# Nanobody design against a Thermoproteaceae glycosyltransferase 2-like domain-containing protein

Target sequence: MMVKASVVWLNYNSMRFIDIAIKSLDSFLNLDFDGYELIVVDNTSTDGSFERIKKFIEEKRPSGVRVRVIRNERNLGYAGGMNVGWEARDPDSKYVAFVMDS

Starting nanobody, numbered sequentially along the chain: QVQLVESGGGLVQAEGSLRLSCLVSGDTSSVVLMGWYRQAPGKQREFVARIFDDGDTEYADSVRGRFTISKDNSKKTLYLQMGSLQPEDTAVYYCRLLSGRIYWGQGTQVTVSS

Backbone model:
Amino acid sequence: MMVKASVVWLNYNSMRFIDIAIKSLDSFLNLDFDGYELIVVDNTSTDGSFERIKKFIEEKRPSGVRVRVIRNERNLGYAGGMNVGWEARDPDSKYVAFVMDS
Amino acid sequence: QVQLVESGGGLVQAEGSLRLSCLVSGDTSSVVLMGWYRQAPGKQREFVARIFDDGDTEYADSVRGRFTISKDNSKKTLYLQMGSLQPEDTAVYYCRLLSGRIYWGQGTQVTVSS
Repeated sequence: MMVKASVVWLNYNSMRFIDIAIKSLDSFLNLDFDGYELIVVDNTSTDGSFERIKKFIEEKRPSGVRVRVIRNERNLGYAGGMNVGWEARDPDSKYVAFVMDS
Repeated sequence: QVQLVESGGGLVQAEGSLRLSCLVSGDTSSVVLMGWYRQAPGKQREFVARIFDDGDTEYADSVRGRFTISKDNSKKTLYLQMGSLQPEDTAVYYCRLLSGRIYWGQGTQVTVSS
């Protein structure tokens, strides 16, 4: 599958809003768009939200979109976390969307 | 601080093989991915191959099936095994590491003669 677009979805300590975060993530797993990838970046969450998000993705077992999960070793801030996703994108990707759920 | 030193480049005949190494020094605890890029004279630097910390690998179409990226975490070394080399593979090859910021090596020249 040729990746045309990359969605960078950033998580940081979203347990307070985990139901909303999971709904957001689920929506991006089901986009009606051909040829995209989802890059989930966790900015060193400490509230259990990363574990919940990772478990959700594993249980969802998405087959129509390439999903990559990255955990940063420290909180890099909004711009730093998004930059990790940007740099991890498929080399062929032409478009990038940045999504922060909190 | 992270420093990257490439080695293993040189002159090789077409259809030959080379193995590039990239020695990583410094703090590697937060590495997300490592990779190889190359730049031929007068061209932009282009992606060759990368390996994520979980071992997943990706290749440019032009090298798929001929090149293999690997790493040895105990030696802090990234490798690129290049097989079936062609003159169009001639370039300076650069090691790249992403760990919250980007690090590049100085490059190693690969020259493939016909």

All structures and outcomes here are computed predictions, and none has been checked by experiment.

## Step 1: S30F and E58T

Together, S30F in CDR1 and E58T in CDR2 are predicted to boost binding. F30 packs against target E73, as serine did, but offers more surface. T58 gives up glutamate's salt bridges to target R66 and R68, escapes the like charge of target D90, and rests on target P91. Binder D54 also gains a salt bridge to R68. Neither swap can be credited alone, and both enter the incumbent, the best design so far.

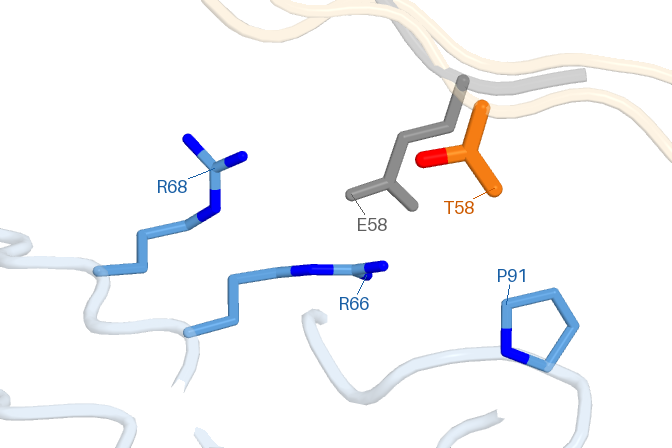
E58T near target R66, R68 and P91, with the old side chain gray, the new one orange and target residues blue. Dashes in these pictures mark polar contacts in a single prediction; the discussion ignores those that don't recur across predictions.

## Step 2: L98W

With L98W in CDR3, computed binding goes down sharply. Leucine packs against E87 on a target helix, whereas the tryptophan variant cannot be placed reliably. The large indole may not fit against the helix. L98 stays.

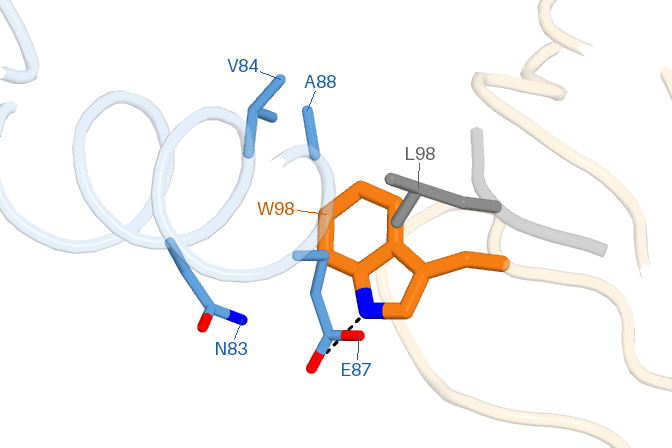
L98W with target N83, V84, E87 and A88.

## Step 3: T58Y

T58Y leaves computed binding essentially unchanged. Tyrosine keeps the contact with target P91 and reaches target R66, adding packing and a hydrogen bond. Binder R50 also settles on P91, while binder D27 comes near the like-charged target E73. The extra contacts bring no net gain, so T58 remains.

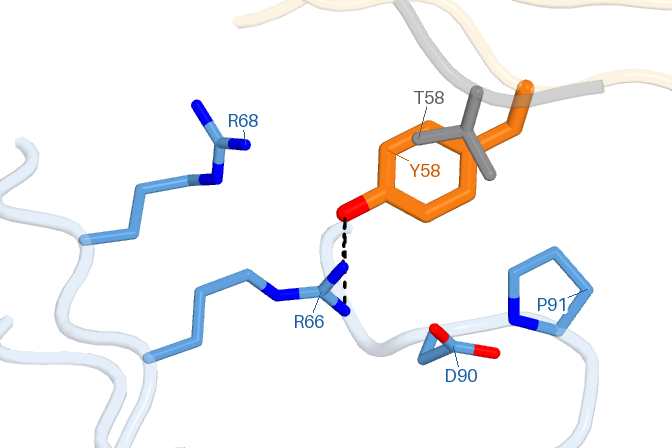
T58Y with target R66, R68, D90 and P91.

## Step 4: R96Q

The modelled interface deteriorates with R96Q in CDR3. Arginine forms a salt bridge with target E87, which the shorter, neutral glutamine only grazes. Losing the charge pair is the likely cost, and the incumbent keeps R96.

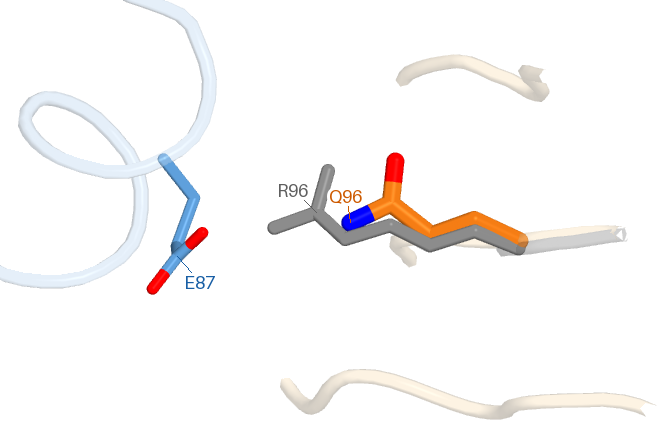
R96Q beside target E87.

## Step 5: F30I

F30I is predicted to diminish binding. Phenylalanine lies against E73 in a target loop, but with isoleucine the binder's placement becomes uncertain. Hydrophobicity alone seems insufficient, and a flat ring may suit this spot better than a branched chain. F30 is retained.

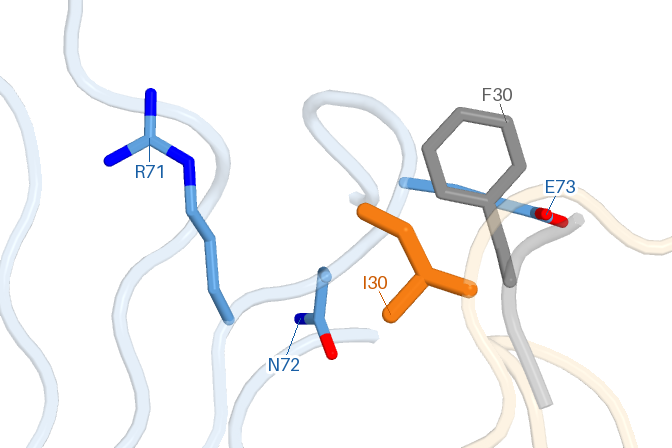
F30I with target R71, N72 and E73.

## Step 6: R50N and D54S

Computed binding goes down when R50N and D54S are combined in CDR2. In the incumbent, R50 hydrogen-bonds to the backbone of target A88 and R89, despite the nearby positive charge of target R66, and D54 pairs with target R68. The short, neutral replacements yield no dependable pose. Either could be responsible, and both are dropped.

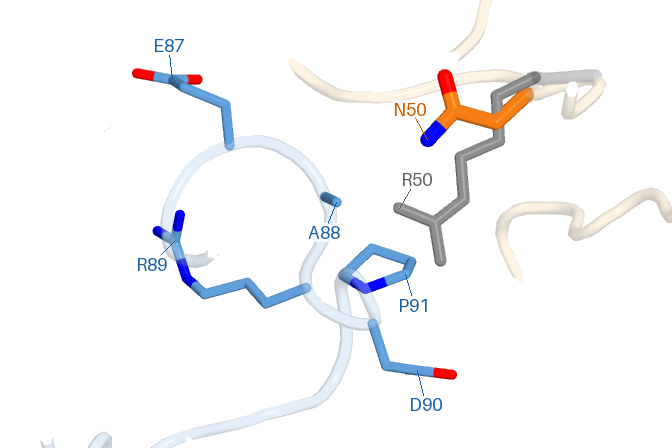
R50N with target residues E87 through P91.

## Step 7: D54E

D54E makes no appreciable difference to the modelled interface. Glutamate forms the same salt bridge to target R68 as aspartate, suggesting room for either length of acid. The incumbent keeps D54.

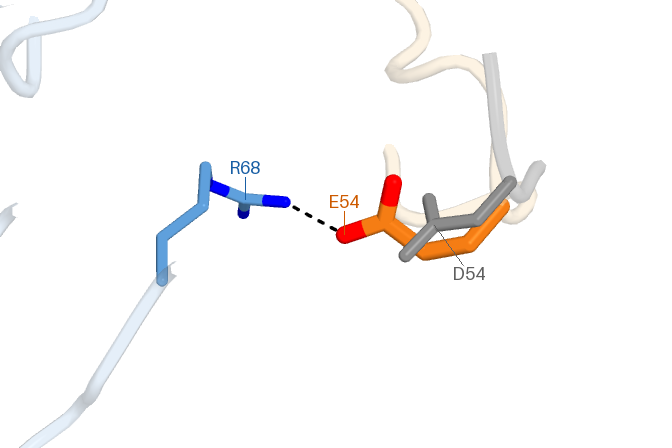
D54E beside target R68.

## Step 8: G100W

G100W in CDR3 is predicted to diminish binding greatly. Glycine only brushes target L76, and tryptophan leaves the complex without a well-defined arrangement. The ring may crowd the target, or the loop may need glycine's backbone freedom. G100 stays.

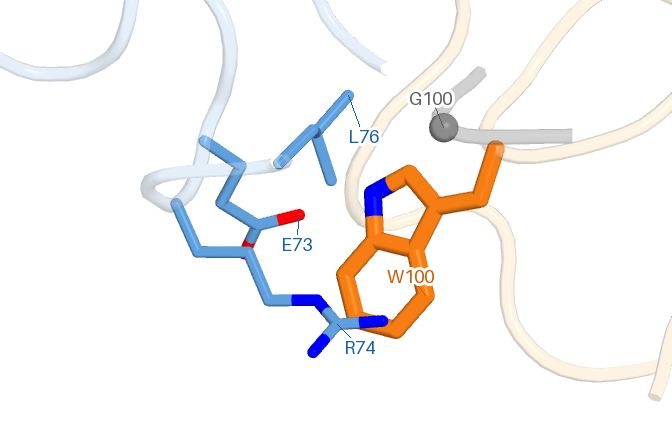
G100W with target E73, R74 and L76.

## Step 9: R50Y

With R50Y, the modelled interface deteriorates severely. Arginine's hydrogen bonds to the backbone of target A88 and R89 give way to an uncertain pose. Tyrosine removes the charge near target R66, but its rigid ring and single hydroxyl probably cannot reproduce those bonds. The swap is discarded.

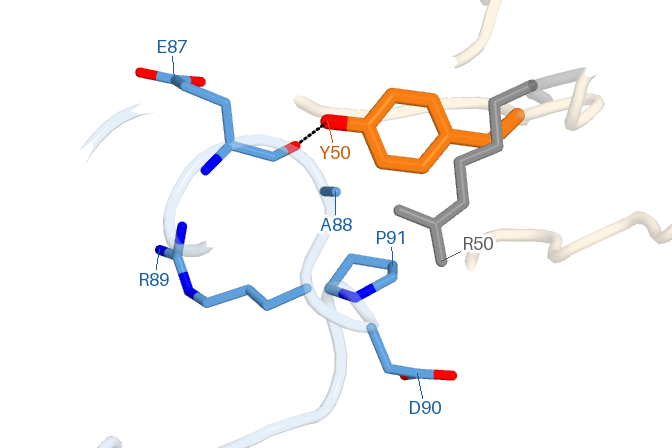
R50Y with target residues E87 through P91.

## Step 10: R50K

R50K also sends computed binding far down. Lysine preserves the positive charge, yet the model cannot settle on a placement. This suggests that the backbone of target A88 and R89 calls for arginine's broad guanidinium group, with its several hydrogen-bond donors. R50 remains.

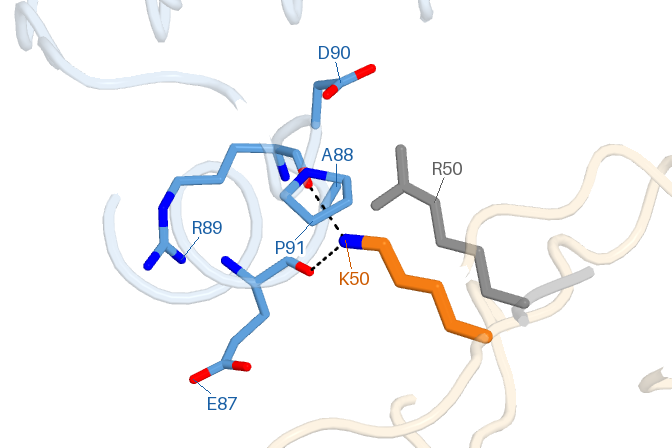
R50K with target residues E87 through P91.

## Step 11: F30G and D56G

Pairing F30G in CDR1 with D56G in CDR2 is predicted to diminish binding heavily. The swaps remove the ring on target E73 and a salt bridge to target R68, and no trustworthy pose emerges. Two glycines may also loosen the loops. The loss cannot be divided between them, and neither is kept.

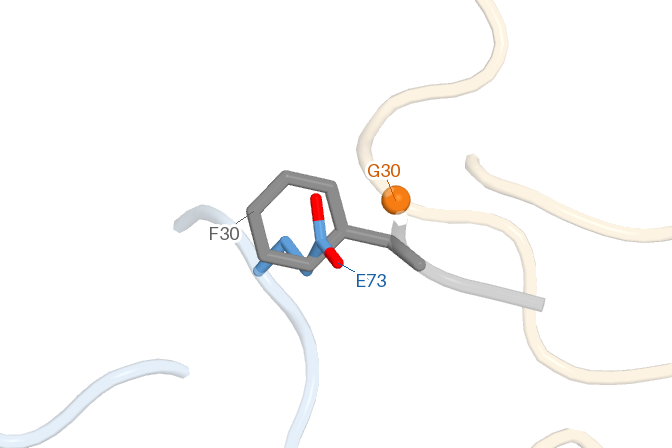
F30G beside target E73.

## Step 12: D54Y

Computed binding goes down with D54Y. Aspartate pairs with target R68, while the tyrosine variant has no clear placement. Given that glutamate is tolerated, lost charge or added bulk could be the cause. The incumbent is unchanged.

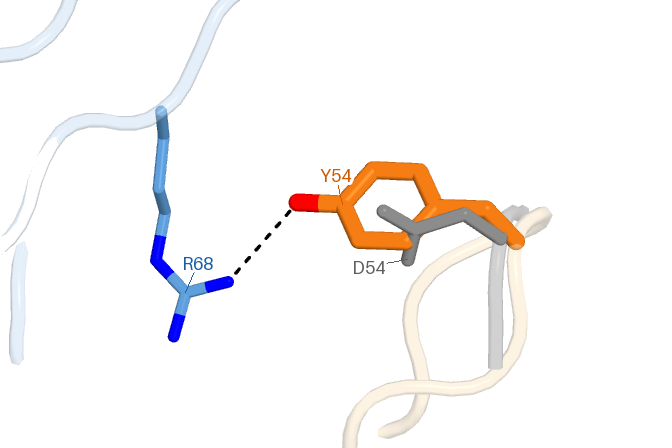
D54Y beside target R68.

## Step 13: L33Y

L33Y in CDR1 is predicted to boost binding greatly. Leucine packs on target A88, whereas tyrosine hydrogen-bonds to the backbone of neighboring E87, plausibly anchoring the binder to the helix. The gain comes even though binder D54 loses its salt bridge to target R68 and binder D27 approaches the like-charged target E73. Y33 joins the incumbent.

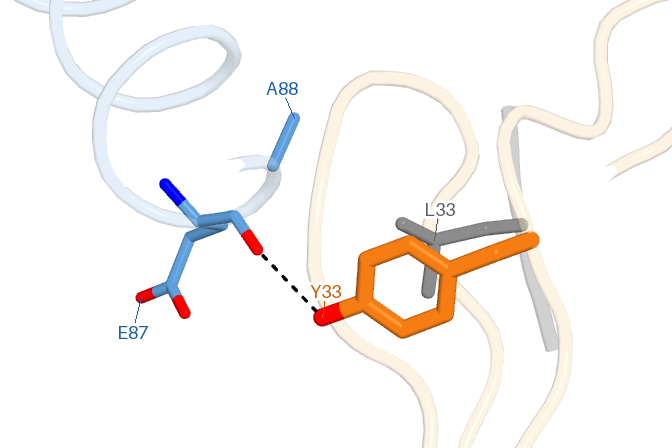
L33Y with target E87 and A88.

## Step 14: I102V

The modelled interface improves with I102V in CDR3. Both side chains pack against target E87, so the contacts do not explain the gain, though the smaller valine may fit more easily. V102 is carried forward.

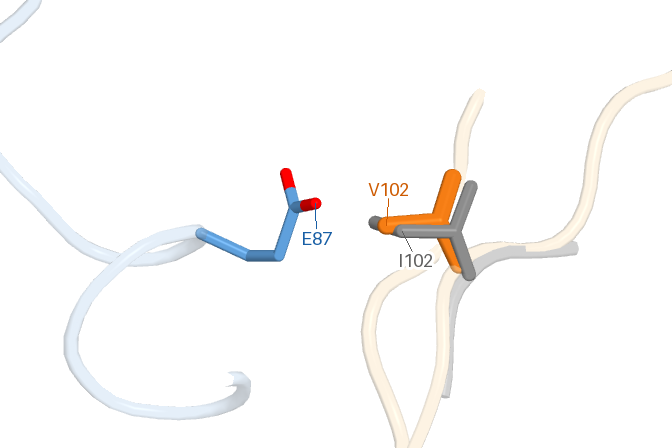
I102V beside target E87.

## Step 15: V32A and T58E

Combining V32A in CDR1 with T58E in CDR2 drives computed binding steeply down. Alanine still touches target I70, with less surface than valine. T58, by now only skimming target P91, reverts to glutamate, restoring the salt bridges to target R66 and R68 along with the like-charge encounter with target D90. This step cannot separate the two effects, and both swaps are rejected.

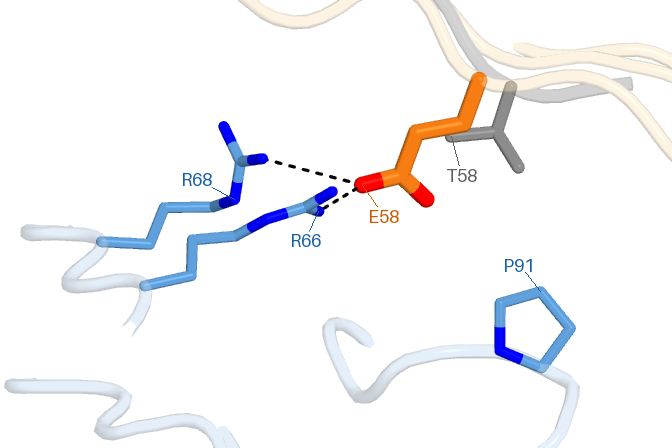
T58E with target R66, R68 and P91.

## Step 16: V32A

On its own, V32A makes the modelled interface deteriorate sharply. Alanine has no stable target contact, and its neighbors rearrange. Binder Y33 moves onto target I70 and loses its hydrogen bond to the backbone of target E87, where binder R96 gains one. Binder F30 loses contact with target N72, and binder D27 leaves target E73.

Valine's packing on I70 thus appears to hold CDR1 in position. V32A could account for the previous step's loss, leaving the effect of T58E unresolved. V32 stays.

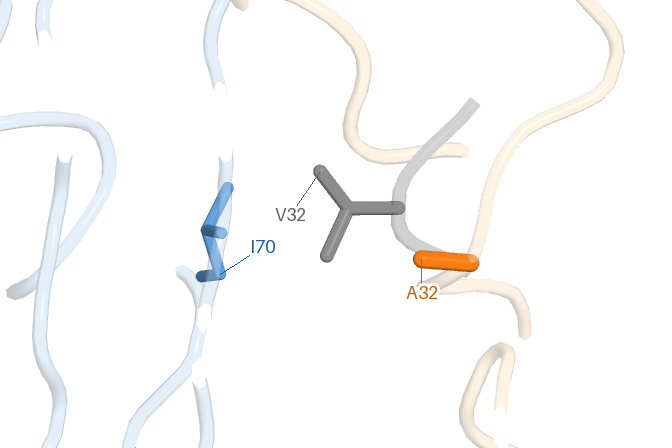
V32A beside target I70.

## The final design

The best design is the incumbent from step 14, carrying S30F, L33Y, E58T and I102V. It is predicted to bind far better than the starting nanobody, with moderate confidence in the modelled interface.

Final sequence: QVQLVESGGGLVQAEGSLRLSCLVSGDTSFVVYMGWYRQAPGKQREFVARIFDDGDTTYADSVRGRFTISKDNSKKTLYLQMGSLQPEDTAVYYCRLLSGRVYWGQGTQVTVSS

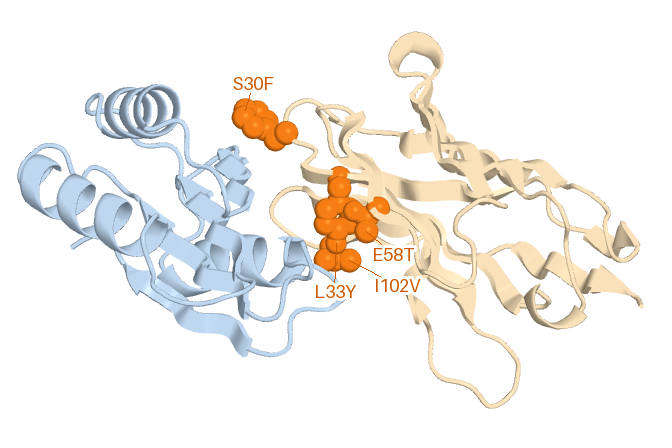
The final complex, with the target pale blue, the binder pale orange and side chains that differ from the start as orange spheres.

## What this target wants from a binder

At the target helix bearing E87 and A88, the predictions favor a tyrosine at binder position 33 to hydrogen-bond with the backbone, an arginine at 96 to pair with E87, and modest aliphatic side chains, L98 and V102, for packing. Beside the helix, they favor arginine at binder position 50, which bonds to the backbone of target R89 despite nearby positive charges.

Binder V32 covers I70 on the target strand, and the ring of binder F30 lies on target N72 and E73. Binder F52 and D56 meet target R68, and framework F47 packs on target P91, although none of these three is changed alone. Position 54 accepts either acid, and 58 accepts threonine or tyrosine.

The predictions argue against tryptophan at binder positions 98 or 100, alanine at 32, isoleucine at 30, glutamine at 96, tyrosine at 54, and lysine or tyrosine at 50. Overall they favor close-fitting side chains and hydrogen bonds to the target backbone, while extra bulk or extra contacts do not by themselves raise computed binding.